# Editing a minibinder against a beta-trefoil lectin domain

The target is a ricin-type beta-trefoil lectin domain-containing protein from Saccharopolyspora.

Target sequence: MAPLTTWLRALPVVPMLLAATAGVAAAQQGEVEIRTFAGKCADVSASSTADDVALIQYSCNDQPNQRFDIVQVGPDLVEIRTFAGKCLDVRGASSADLAPIVQFSCNGQDNQAFRIAGVGSGLVEIRTVSGKCLDVRGAAPADLTPIVQFSCNGQDNQLFRIV

Starting binder sequence: MSDNDYGDEFTEEEKKLAEVILEFYNSPDLSQEERAALAAFYMYLLDKGQTDITEDNVEDAFEDYLEEER

Computed backbone of the complex, before any changes:
């Protein structure tokens, strides 16, 4: 059994200030979940605040890394901002299928802008600048499944609920 | 849309890989950075079609991946 002292020492006076600033800075946008076809959530992996962190599907757990702010930045264009104050980003500005969606510092580039298109029944496609769709890779229902860009095909793993 | 559209296109080997990676991902010994890198590692394995990762070799394979990522 691992000694408890190793984990308890990770509790020091880590500033509670981080929790006090949440939400107020983004007072003009709502907080939403992005629900997948499997009834799970888009999730900034590991609750990491770093750049280049994978967006995945994970069981919904009401934690901040599963909440996003959708911010209009142009006609029919939005940024999708993460709990870390960063942006969802098509990695490397790639136009290829299977390009990962990641968290990255907001930079105003087109690969951080998305179009959300309703397709009925409360479902949406989330389209990238390349005209592709966010896609739960391989239509796998498991936790950790990457969310990627893929040619839009109308399948359920490319349909989301913004709740 | 149908309630039964959970098409599982993963092979049995890919499903086992997902279980191994998820168990490691949820380990209390990993830092946030290591957990984020492990999510990237899983995507890398899927891209390569590599499914021979088990509980016995996952840590070594992940360390090799991290050295290559640099």
């Amino acid at each position: 059994m691992a000694p408890l002292t190793t984990w308890l020492r990770a509790l020091p006076v880590v500033p509670m200030l981080l929790a006090a600033t949440a939400g107020v800075a983004a007072a003009q946008q709502g907080e939403v979940e992005i629900r997948t076809f499997a009834g799970k959530c888009a999730d900034v992996s590991a609750s990491s605040t770093a750049d280049d962190v994978a967006l995945i599907q994970y069981s919904c757990n009401d934690q901040p890394n599963q909440r996003f702010d959708i911010v209009q930045v142009g006609p029919d264009l939005v940024e999708i901002r993460t709990f870390a104050g960063k942006c969802l980003d098509v990695r490397g500005a790639s136009s290829a299928d299977l390009a990962p969606i990641v968290q990255f510092s907001c930079n105003g580039q087109d690969n951080q802008a998305f179009r959300i298109a309703g397709v009925g029944s409360g479902l949406v496609e989330i389209r990238t600048v390349s005209g592709k769709c966010l896609d739960v890779r391989g239509a796998a229902p498991a936790d950790l499944t990457p969310i990627v860009q893929f040619s839009c095909n109308g399948q359920d793993n490319q349909l989301f609920r913004i709740v | 849309m149908s309630d039964n559209d959970y098409g599982d296109e993963f092979t049995e080997e890919e499903k086992k890989l997902a279980e191994v990676i998820l168990e490691f991902y949820n380990s209390p010994d990993l830092s946030q950075e290591e957990r984020a890198a492990l999510a990237a590692f899983y995507m890398y394995l899927l891209d390569k079609g590599q499914t021979d990762i088990t509980e016995d070799n996952v840590e070594d394979a992940f360390e090799d991946y991290l050295e290559e990522e640099r």

All structures and binding outcomes here are computational estimates, and none has been measured.

## Around target L144 and F37

Design 1 makes D5A/Y42M in the starting binder, our first template. Loop residue D5 has no regular partner, while Y42 in helix 2 rests on target L144 and P146. The pair is computed to be unfavorable. No reliable binding pose emerges, though losing the broad aromatic ring is a plausible cost.

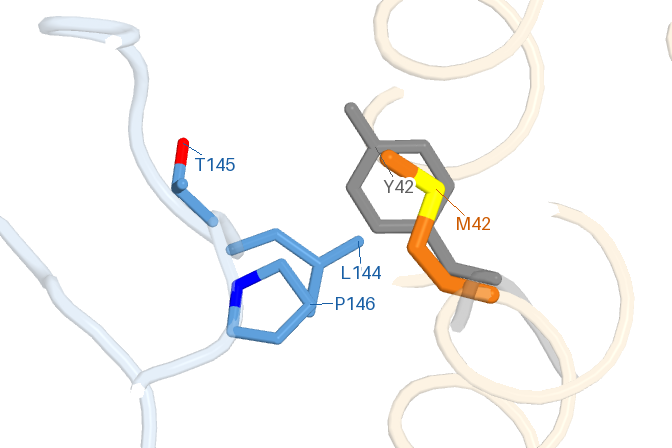
Y42M beside target L144, T145 and P146, with the old side chain gray, the new one orange and target residues blue. These views use one predicted model apiece and draw its polar contacts as dashes; some don't hold up in repeat predictions, and the text doesn't count them.

Design 2 is E9Q/I21F/L22F. Loop residue E9 grazes target G138, and in helix 1, I21 meets target L144 and L22 meets target D143. The modelled interaction gets much weaker. Its geometry is uncertain, but two neighboring rings may be too bulky here.

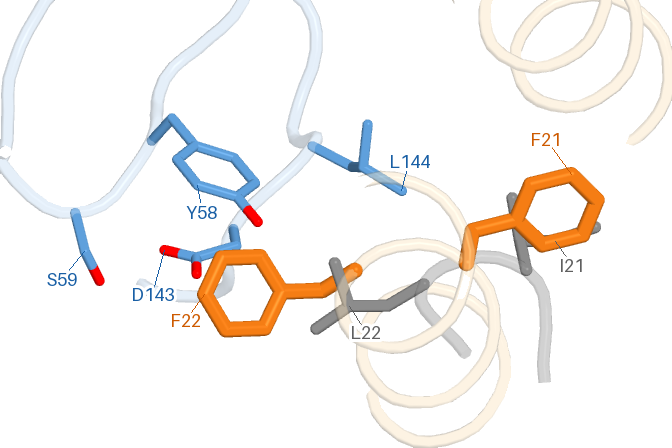
I21F/L22F overlaid on the template's pose, near target Y58, D143 and L144.

Design 3, I21L/Y25W, changes two helix 1 residues touching target L144. Binder Y25 also lies against target S45 and Y58 and hydrogen-bonds to the target's A46 backbone. The design strongly underperforms in silico and cannot be placed reliably. Tryptophan is larger and lacks tyrosine's hydroxyl, so it may not reproduce that bond.

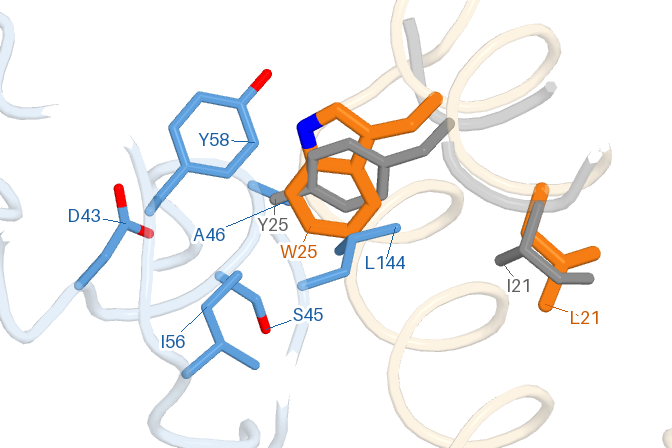
I21L/Y25W overlaid on the template's pose, near target S45, A46, Y58 and L144.

Design 4, Y6F/Y25S, edits that same tyrosine along with loop residue Y6, which leans on target F37. It is expected to be a much weaker binder. The pose is unresolved, but serine probably lacks the reach and packing surface of Y25.

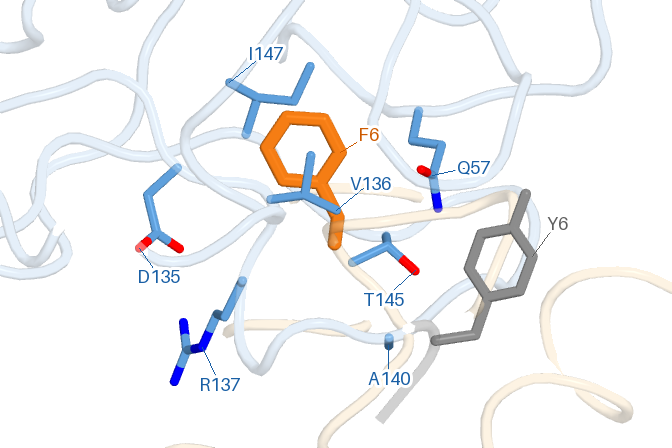
Y6F overlaid on the template's pose, with target residues including D135, R137 and A140.

Design 5 combines Y6F/I21E/D29F. Y6 touches target F37, I21 touches target L144, and loop residue D29 has no lasting contact. The set is predicted to destabilize the complex greatly. Without a trustworthy pose, one can only suspect the cost of placing a charge against a leucine.

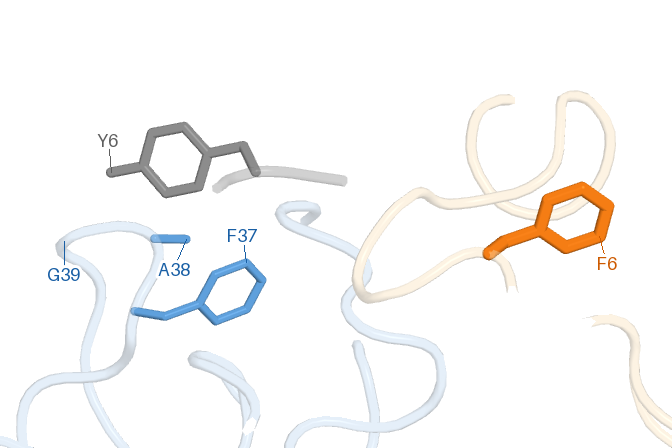
Y6F overlaid on the template's pose, near target F37, A38 and G39.

## Helix 2, from target R137 to V53

Design 6 is Y6V/A39L/D47Q. Y6 contacts target F37, while in helix 2, A39 brushes target S45, A54, I56 and L144, and D47 forms a salt bridge with target R137. The combination is computed to be highly unfavorable, leaving no dependable pose. Crowding by leucine and loss of the charge pair could both contribute.

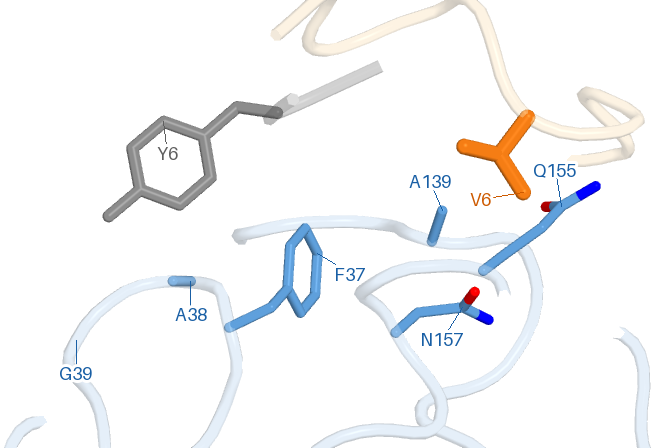
Y6V overlaid on the template's pose, with target residues including F37, Q155 and N157.

Design 7, E9H/D47I, replaces the glutamate skimming target G138 and the aspartate paired with target R137. The modelled interaction gets weaker. Placement is again uncertain, but isoleucine, like glutamine, cannot form a salt bridge, which may explain part of the loss.

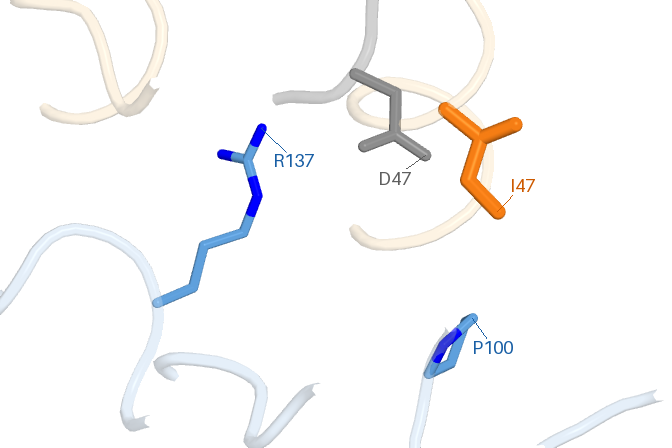
D47I beside target P100 and R137.

Design 8 makes P28L/A39T. Loop residue P28 has no consistent partner, and A39 lightly touches the patch around target A54 and I56. This design underperforms in silico by a wide margin. No convincing pose shows why, though threonine's hydroxyl might sit poorly on a largely nonpolar surface.

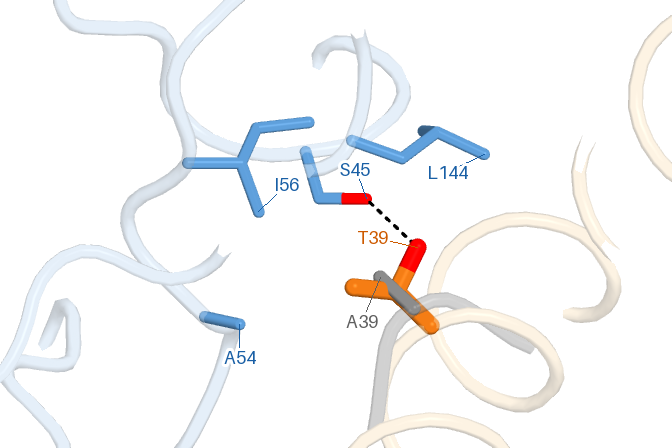
A39T near target S45, A54, I56 and L144.

Design 9, A36V/A40F, enlarges two helix 2 alanines. A36 touches target V53, while A40 makes no lasting contact. The pair is predicted to stabilize the complex greatly and becomes the template. The binder shifts, V36 stays on target V53, and F40 reaches target D52, V53, A54, R91 and V102. The ring probably covers previously unused surface, although neither edit is tested alone.

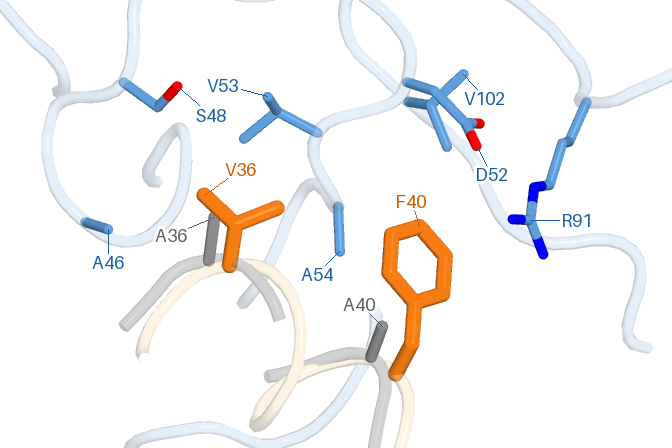
A36V/A40F with target D52, V53, A54, R91 and V102.

## The target's A46–S48 loop and A54 strand

Design 10 is M1I/Q32V. M1 has no regular contact in this template, while Q32 in helix 2 hydrogen-bonds to the backbone of target A46 and S47 and touches target S48. The result is expected to be a weaker binder. In a shifted pose, I1 is unengaged and V32 keeps only target S48. Valine's side chain cannot make hydrogen bonds, the likely cost.

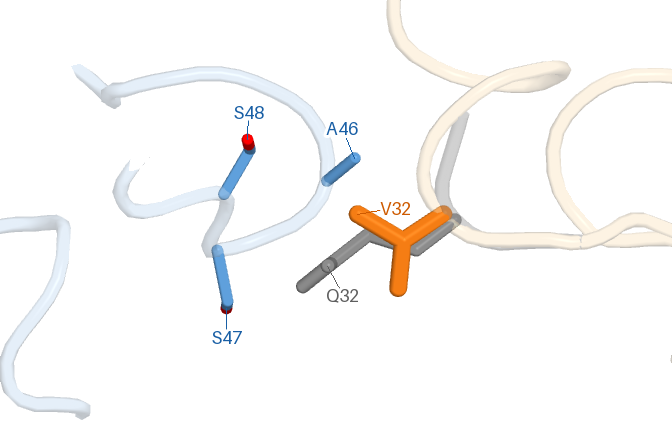
Q32V beside target A46, S47 and S48.

Design 11, I21V/A39V, alters two now glancing contacts: I21 with target L144, and A39 with target S45 and A54. It outperforms the template in silico and replaces it. V21 settles against target L144, and V39 against target A54 and I56. Valine may fit position 39 by being smaller than leucine and less polar than threonine, but those were tried on another template with other edits.

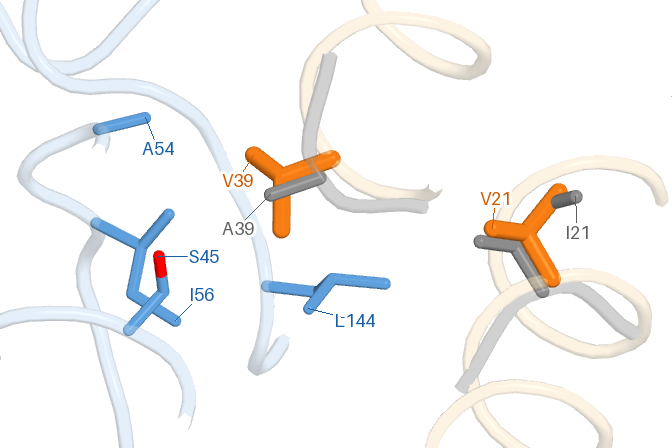
I21V/A39V near target S45, A54, I56 and L144.

## The binder's N-terminal loop and target R137 and P146

Design 12, N4R/K15L, changes a loop residue and a helix 1 residue, neither consistently touching the target. The modelled interaction is essentially unchanged, so the template stays. Neither new residue finds a partner. Elsewhere, binder F10 gains packing with target R137 and a backbone hydrogen bond to target G138, while F40 loses target V102. These changes may offset each other or matter little.

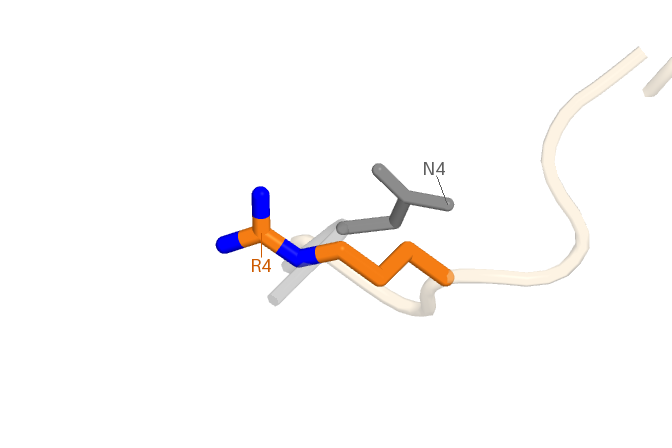
N4R, with no target residue near enough to draw.

Design 13 makes A18G/E23K/M43I. A18 and E23 in helix 1 lack regular partners, and M43 in helix 2 lies on target P100 and P146. The set is computed to be favorable and is carried forward. G18 and K23 remain unengaged, and I43 keeps both prolines. Binder D8 gains target F150, F10 gains the same contacts as in design 12, and R35 leaves target A46. The less flexible isoleucine may suit the proline rings, but its contribution is not isolated.

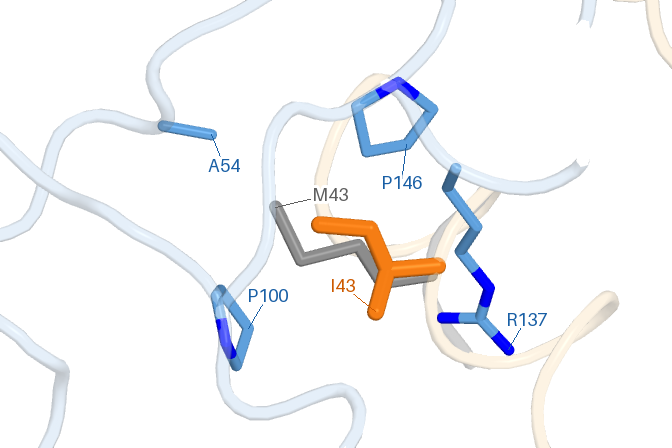
M43I near target P100, R137 and P146, with the old binder overlaid on the new pose.

Design 14 is F10Y/I43L. Loop residue F10 touches target R137, G138 and A140, with a backbone bond to that glycine, and I43 meets the two target prolines. The edits are predicted to destabilize the complex. L43 keeps both prolines, but Y10 moves to target A140 and P141 and loses the bond. Binder D8 leaves target F150, and R35 regains target A46. The added hydroxyl may displace the loop, though leucine's shape could also matter.

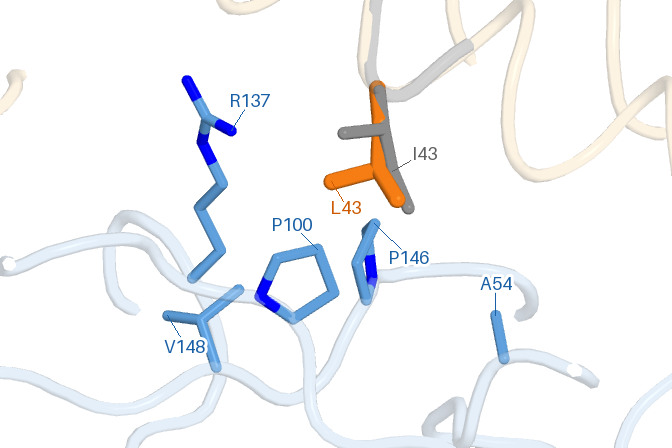
I43L near target P100, R137, P146 and V148.

Design 15 combines E33S/L46D/E69M. In helix 2, L46 sits against target R137 and P146, whereas E33, like E69 in helix 3, has no stable contact. The modelled interaction gets far weaker. S33 and M69 stay unengaged, and D46 gains a salt bridge to target R137 but loses target P146. The pose shifts, restoring R35 to target A46 while the binder's loop loses target F150, R137 and the G138 bond. A new charge pair apparently cannot repay the lost packing.

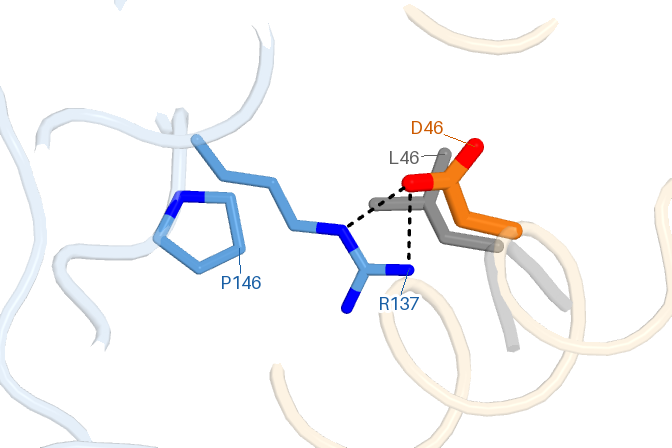
L46D beside target R137 and P146.

Design 16, E33F/Y42F, edits the unengaged E33 and the tyrosine lying on target L144 and P146. It underperforms in silico. F33 finds no partner, F42 keeps both contacts, and R35 regains target A46. These contacts do not explain the loss, which could come from either edit.

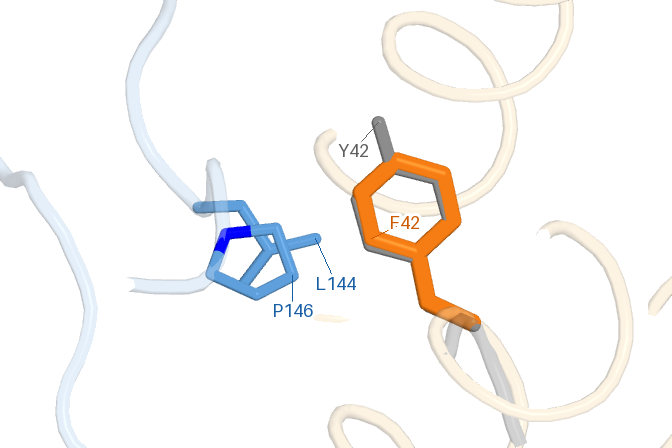
Y42F beside target L144 and P146.

## The whole interface

The best design overall is design 13, carrying A18G/I21V/E23K/A36V/A39V/A40F/M43I. It is expected to be a much stronger binder than the starting design, and its interface is predicted with confidence.

Final binder sequence: MSDNDYGDEFTEEEKKLGEVVLKFYNSPDLSQEERVALVFFYIYLLDKGQTDITEDNVEDAFEDYLEEER

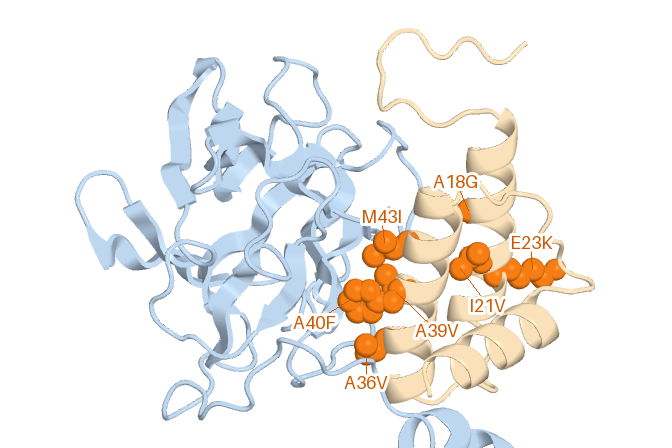
The final complex, with the target pale blue, the binder pale orange and side chains that differ from the start as orange spheres.

The predictions favor a largely nonpolar face on helix 2. Valines at binder positions 36 and 39 meet target V53 and A54, and an aromatic ring at 40 reaches target R91 and V102. Binder Y42, I43 and L46 gather around target P146. On helix 1, aliphatic side chains such as V21 and L22 suit target L144.

They also favor keeping the polar anchors: Y25 and Q32 bonded to the backbone of the target's A46–S47 segment, and acidic D47 paired with target R137. Binder F10 lies along target G138, and N26 hydrogen-bonds to target Y58, though position 26 is never varied.

Because every design changes several residues, lessons about single positions remain inferences. With that caution, the predictions argue against bulky rings at binder positions 21 and 22, negative charge at 21 or 46, leucine or threonine at 39, and replacing F10, Y25, Q32, Y42 or D47.